Q: The target is the bacterial ribosomal silencing factor RsfS: MAQKILPSKLRDLVSSSLDELKAVDPVTINVKKLSSFTDYMIIASGTSNRHIQSIGKKVLEDLKAKNIKPLGLEGEGSEEWVLIDAGDVVLHLMSASARAFYDLESLWDPELIR

The starting minibinder is: MSKSVEEYRIEIYRKFISGLKSGDPKKAAEEMKELLEEIIEELGDEDSKEVKLLIQAAEIFYKYFERLAQ

Computed backbone of the complex, before any changes:
């Protein structure tokens, strides 16, 4: 049987993993109206390369514990930006500097998305 | 005249949004790959954190869309 989880429960699972490892300033954006591929994007920061890697590992472990296989992992080993694609939720783990440079949170501002 | 770091940042951002909206991950991956190759060619010799972030972002978004296209 395919494992099915509500997008909102998947969002909450990933958010819980971030909270447990004290990810910095997590922000969740509902992107259903913009994206053809996912429902939520979560952006969070780590305070160091090790912190980013530890958060990513925790998220992957918690997904596996619920029998949820991530679709992809990009930027593995990166010191600035790791993307974890869990399907209905995409997690962006970023350094503070990468997060400020790209400002992904304003991506969903209607004024910017014309 | 070559594009600046800021101009490439905006292009990456716009191609990512366009790819998310389009529902065509193969085309989105192709467009992001072309942009990645252009950034490397034009700015790849620069040893700056900003250029490294541009290359990384384009590569991350390219691979994200490429995987969706499979």
């Amino acid at each position: 049987m395919a494992q099915k989880i509500l997008p909102s429960k998947l969002r909450d699972l990933v958010s819980s993993s971030l909270d447990e490892l004290k990810a910095v300033d997590p922000v969740t954006i509902n992107v259903k109206k913009l994206s053809s591929f996912t429902d939520y994007m979560i952006i969070a920061s780590g305070t160091s390369n090790r912190h980013i890697q530890s958060i990513g590992k925790k998220v992957l472990e918690d997904l596996k514990a619920k029998n949820i296989k991530p679709l992809g992992l990009e930027g593995e080993g990166s010191e600035e930006w790791v993307l974890i694609d869990a399907g209905d939720v995409v997690l962006h783990l970023m350094s503070a500097s990468a997060r400020a440079f790209y400002d992904l949170e304003s991506l969903w501002d209607p004024e910017l998305i014309r | 005249m070559s594009k600046s770091v800021e101009e490439y940042r905006i292009e990456i951002y716009r191609k990512f949004i366009s790819g998310l909206k389009s529902g065509d991950p193969k085309k989105a991956a192709e467009e992001m790959k072309e942009l990645l190759e252009e950034i490397i060619e034009e700015l790849g010799d620069e040893d700056s954190k900003e250029v490294k972030l541009l290359i990384q972002a384009a590569e991350i978004f390219y691979k994200y869309f490429e995987r969706l296209a499979q």

A: All structures and binding changes here come from computational assessment of predicted interfaces, not from measurement.

Q: What does L20M/I60P do in the binder?

A: It is predicted to destabilize the complex greatly. In the parent sequence, L20 rests against target S35, M41 and W108, and I60 against target W81 and L83. The candidate cannot be placed reliably. Proline probably disrupts the binder's third helix, though neither replacement is tested alone.

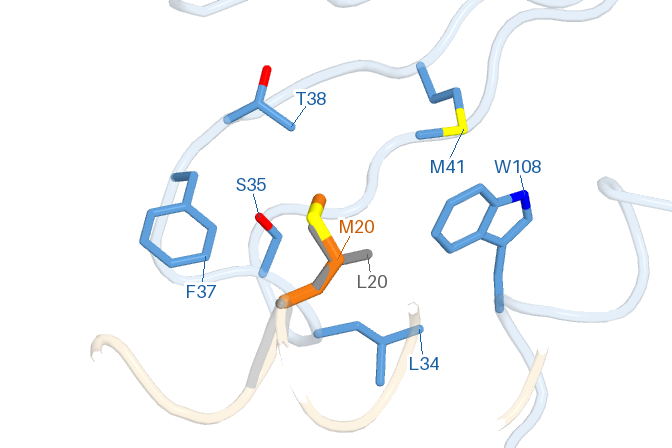
Binder L20M, with the old side chain gray and the new one orange, beside target S35, M41 and W108 in blue. Here and below, any dashes link polar atoms that lie close in one sampled model; the description keeps to bonds found in a majority of the models.

Q: What about L20A/K63H/R67N?

A: This candidate is predicted to destabilize the complex. A20 keeps the backbone hydrogen bonds to target S36 but no longer reaches M41 or W108. H63 still touches target E74, while N67 trades a salt bridge with E74 for a hydrogen bond and loses target L71 and G72. Reduced packing and lost charge pairing may both contribute.

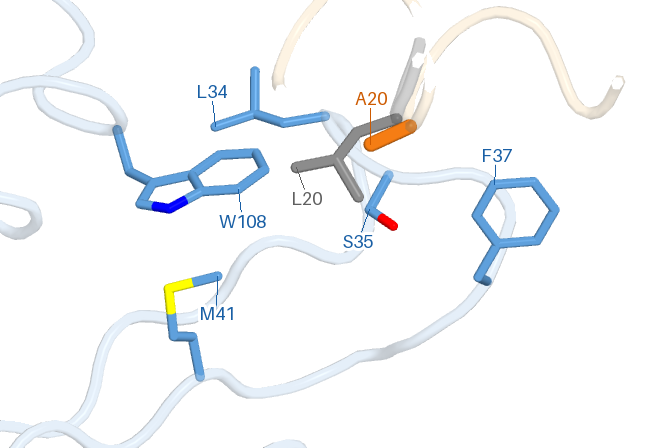
Binder L20A near target S35, M41 and W108.

Q: And I60P/Y64F?

A: A large destabilization is predicted. The parent's Y64 meets target D85 and V90, but the new contacts are uncertain. Proline, which cannot donate a helical backbone hydrogen bond, is again a plausible cause.

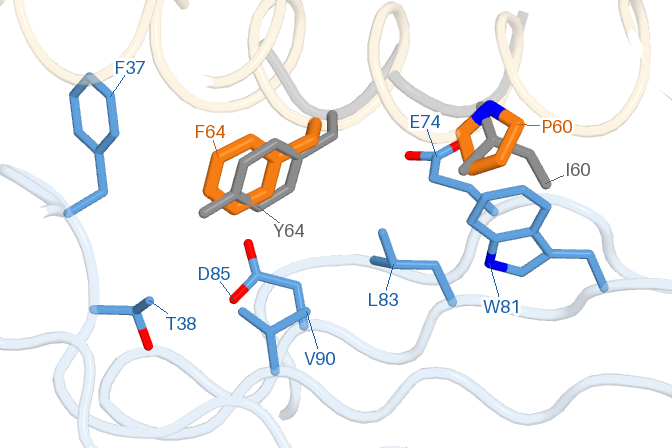
Binder I60P/Y64F laid onto the parent's pose, with target W81, L83, D85 and V90.

Q: How does I60M/F65V fare?

A: The pair is predicted to destabilize the complex, and no dependable pose emerges. Valine may be too short to replace F65 against target F37, and flexible methionine may fit target W81 and L83 less snugly than isoleucine.

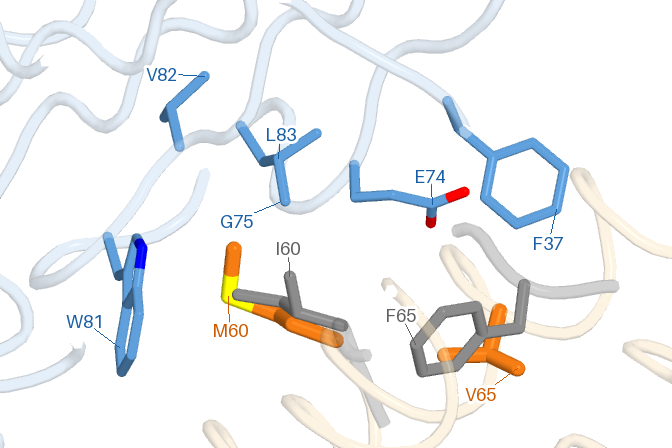
Binder I60M/F65V with target F37, W81 and L83.

Q: What happens with L53A/L68M?

A: These replacements are predicted to destabilize the complex severely. The parent's L53 lies against target E80, A98 and F101, and its L68 against target F37. Alanine could leave a gap, but the candidate's geometry is too uncertain to tell.

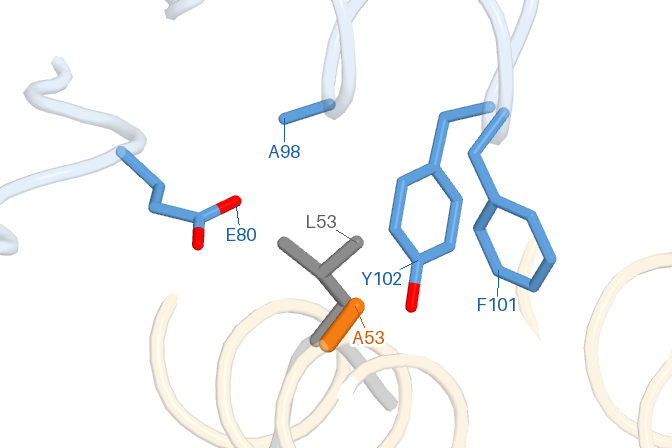
Binder L53A beside target E80, A98, F101 and Y102.

Q: And K21V/K63Y?

A: Predicted stability is essentially unchanged, so the parent sequence stays. Like the lysines, V21 touches target L34 and bonds through its backbone to S36, and Y63 touches target E74. Elsewhere, binder Y13 gains target L112 while binder L20 loses target M41.

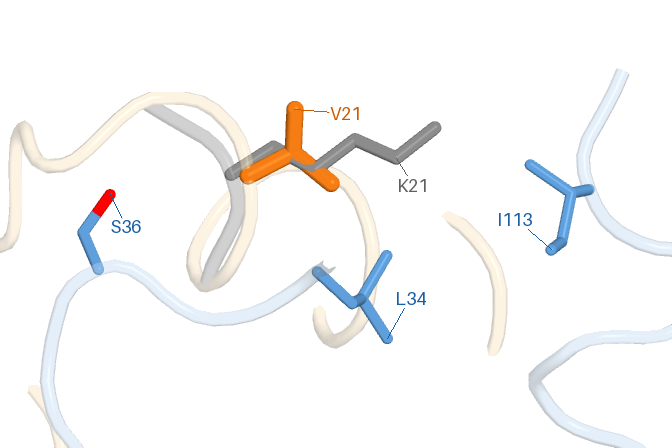
Binder K21V near target L34, S36 and I113.

Q: What does L54I/Y64R do?

A: It is predicted to destabilize the complex. The parent's L54 contacts target F101, and its Y64 target D85 and V90. Arginine could in principle pair with D85, but without a trustworthy pose, contacts cannot explain the result.

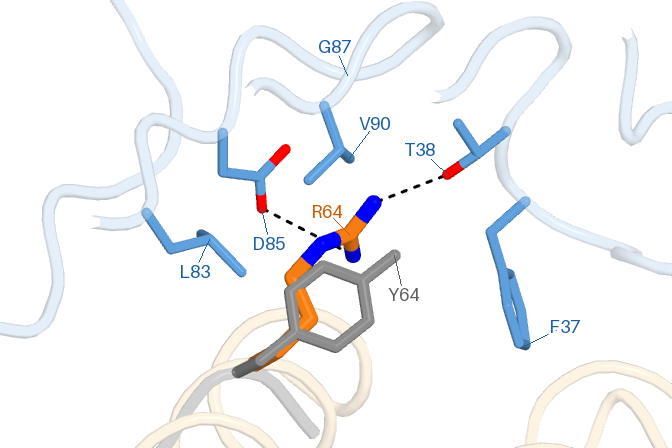
Binder Y64R with target L83, D85 and V90.

Q: How about A57M/F61L?

A: This pair is predicted to stabilize the complex, and the candidate becomes the parent sequence. Both positions still touch target W81, and binder position 57 keeps target Y102. Binder L53 gains packing against Y102 and binder Q56 a hydrogen bond to it, while binder R9 loses Y102 and binder K49 its bond to target S97. Enlarging one side chain while shrinking its neighbor may improve the fit around these aromatic rings.

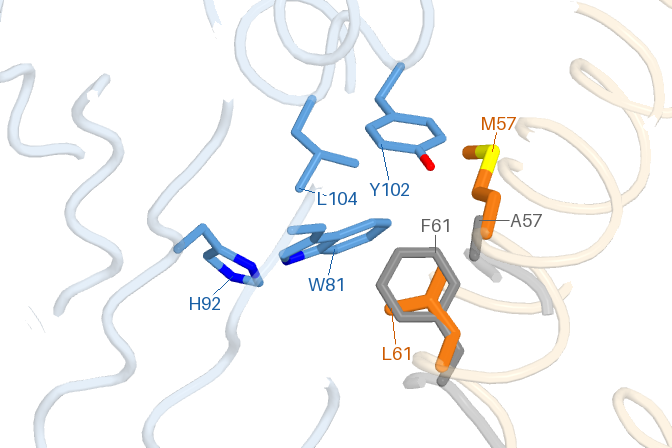
Binder A57M/F61L beside target W81, H92 and Y102.

Q: What comes of L20F/L53F?

A: Strong destabilization is predicted, even though F20 adds target F37, T38 and W108, and F53 adds target S97 and A98. Binder position 20 loses a hydrogen bond to target S36, binder K49 its salt bridge with target E80, and binder F65 its contact with F37. The bulky rings may displace neighboring interactions.

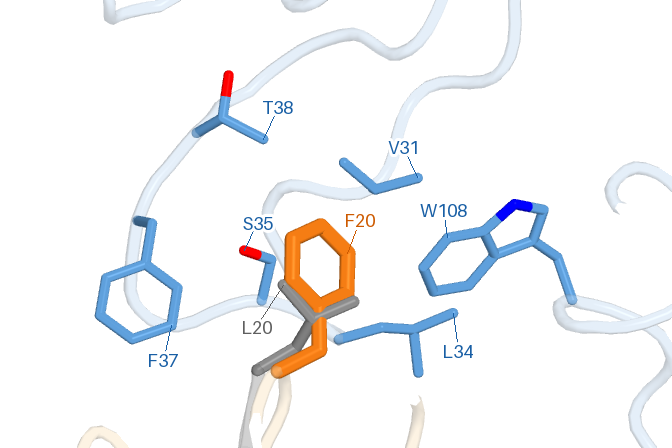
Binder L20F among target S35, F37, T38 and W108.

Q: And R9K/K21Q?

A: Together they are predicted to stabilize the complex, and both carry forward. K9 retains arginine's contact with target F101 and adds a hydrogen bond to its backbone. Q21 preserves the contacts with target L34 and S36. The added bond may help, but its effect is not isolated.

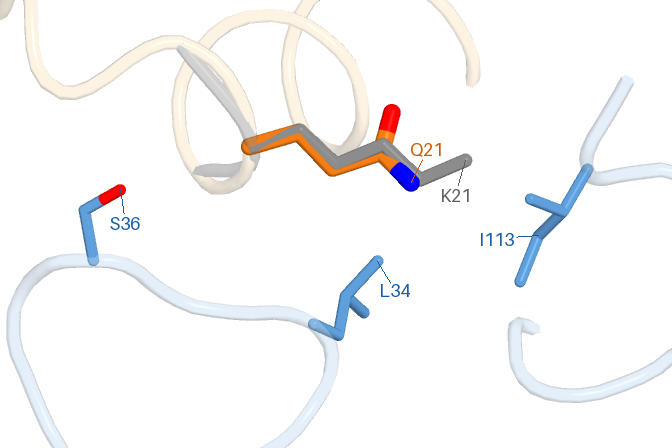
Binder K21Q beside target L34, S36 and I113.

Q: What about L20M/I60L?

A: The candidate is predicted to destabilize the complex. M20 keeps leucine's contacts, while L60 stays on target W81 and L83 but exchanges G75 for E74. Binder I17 loses target L34, and binder K63 loses E74, suggesting that even conservative replacements disturb nearby packing.

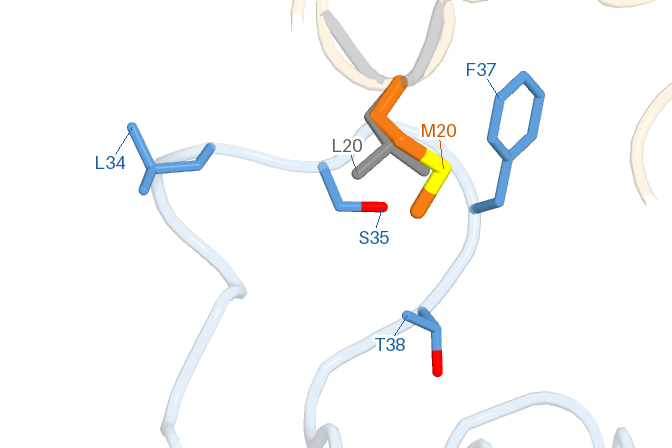
Binder L20M with target L34, S35, F37 and T38.

Q: How does I17S/L20I/Y64R compare?

A: It is predicted to destabilize the complex sharply. Small, polar S17 gives up target L34 and only grazes L107 and I113. I20 reaches target W108 but loses a hydrogen bond to S36, and binder F65 leaves target F37. R64 forms a salt bridge with target D85, apparently too little compensation.

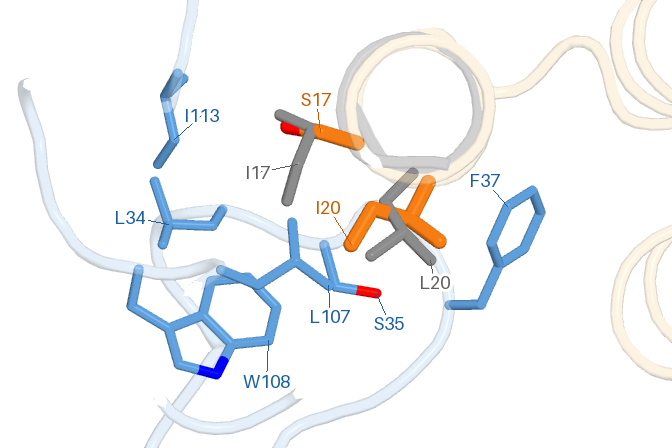
Binder I17S/L20I near target L34, L107, W108 and I113.

Q: And V5F/P25Y/I60F?

A: The prediction is a large destabilization, with no reliable binding arrangement. In the parent sequence, V5 touches target F101, P25 target F37, and I60 target G75, W81 and L83. Aromatic rings may overcrowd these sites.

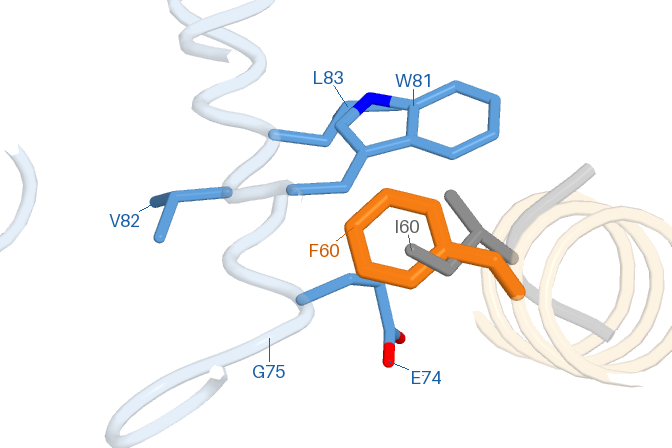
Binder I60F beside target G75, W81 and L83.

Q: What does Q56I/Y64K do?

A: It is predicted to destabilize the complex greatly. Isoleucine cannot make Q56's side-chain hydrogen bonds to target S78 and Y102, and lysine lacks the ring Y64 sets against target L83 and D85. Either loss could matter, though the new pose is unresolved.

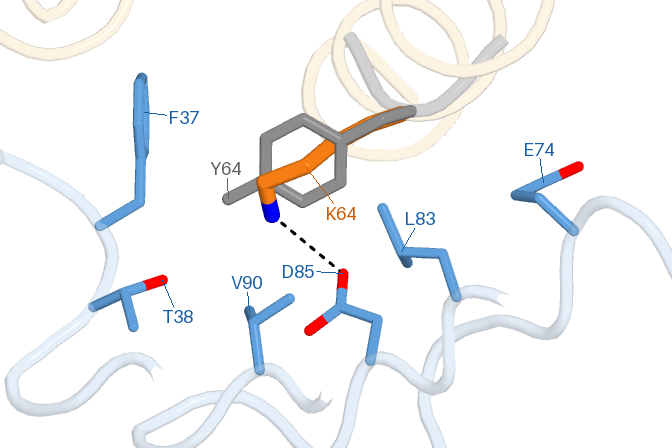
Binder Y64K near target L83, D85 and V90.

Q: How about Y64F/F65W?

A: These replacements are predicted to destabilize the complex strongly. Yet F64 still meets target L83 and D85, and W65 target F37. Binder I17 loses target L34, while binder Y13 gains a hydrogen bond to the backbone of target D103. These modest shifts do not explain so large an effect.

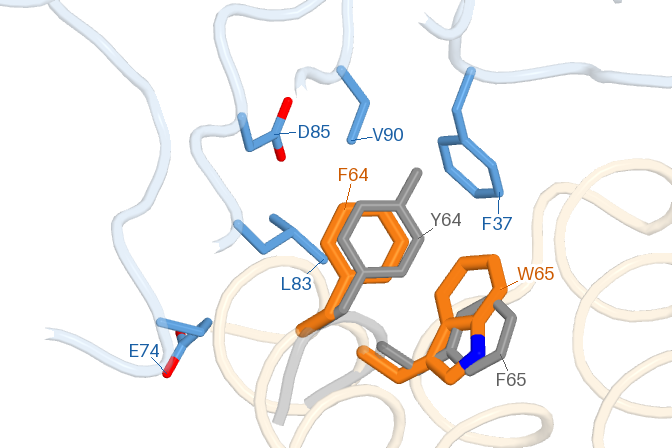
Binder Y64F/F65W with target F37, L83 and D85.

Q: And Y13K/I17L/P25A?

A: This candidate is predicted to stabilize the complex and becomes the parent sequence. K13 keeps tyrosine's contacts with target L107 and the Y102 backbone. It adds a salt bridge with target D103 and hydrogen bonds to that residue's backbone and to target S106. L17 retains target L34 and I113, and A25 target F37. Lysine's polar network is a likely contributor, although the replacements come together.

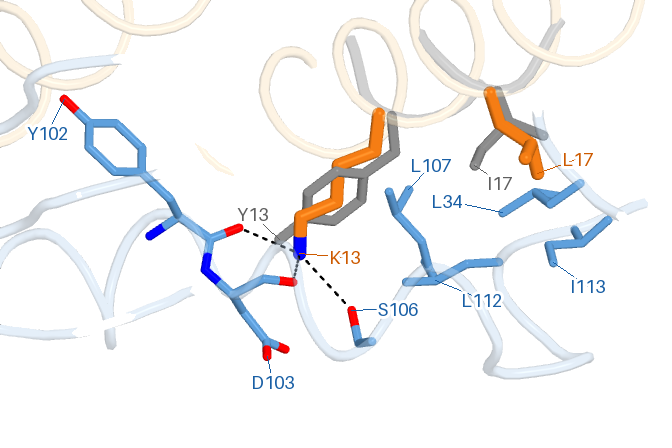
Binder Y13K/I17L among target L34, D103, S106, L107 and I113.

Q: What happens with K9M/L17I/L53N?

A: It is predicted to destabilize the complex. M9 gains target Y102 but cannot hydrogen-bond to the F101 backbone as lysine does. I17 exchanges target L34 and I113 for L107, and N53 loses target E80. Binder K49 gains a salt bridge with E80, but binder K13 loses its bond to target S106. The losses seem to outweigh the gains.

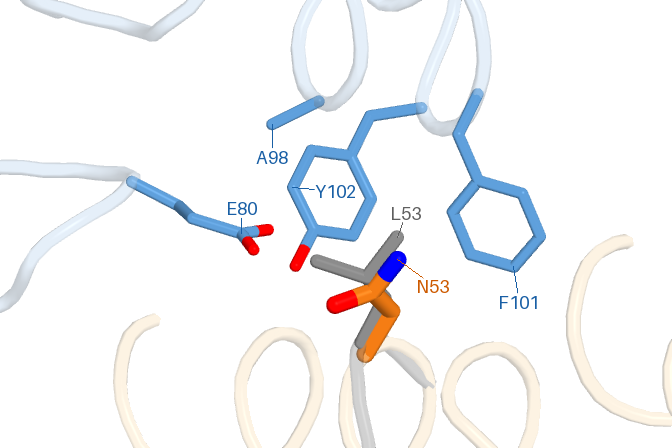
Binder L53N beside target E80, F101 and Y102.

Q: Which design comes out best overall?

A: The one carrying R9K/Y13K/I17L/K21Q/P25A/A57M/F61L, which is predicted to stabilize the complex greatly relative to the start and has a confidently modelled interface. Its sequence is: MSKSVEEYKIEIKRKFLSGLQSGDAKKAAEEMKELLEEIIEELGDEDSKEVKLLIQMAEILYKYFERLAQ

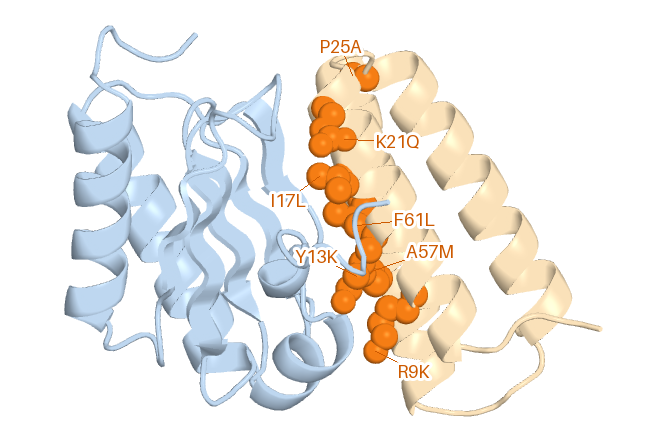
The final complex, with the target pale blue, the binder pale orange and side chains differing from the start as orange spheres.

Q: What does RsfS want from a binder?

A: The predictions favor closely fitted hydrophobic packing. On the binder's third helix, aliphatic L53, M57, I60 and L61 cover the target patch of W81, L83, F101 and Y102. Binder Y64 lies against target L83, D85 and V90, while binder A25, F65 and L68 meet target F37. On the first helix, leucines at 17 and 20 cover target L34 and S35, with the binder backbone bonding to target S36.

They also favor polar partners around that core: lysine at binder position 9 for the target's F101 backbone, lysine at 13 for target D103 and S106, glutamine at 56 for target S78 and Y102, and arginine at 67 for target E74.

Because replacements always come in combination, preferences at single positions remain inferences. Still, every candidate altering binder L20, L53, I60 or Y64 is predicted to destabilize the complex. The predictions argue against proline within the third helix, aromatic bulk at binder positions 20, 53 or 60, and trading the tyrosine at 64 for a positive charge.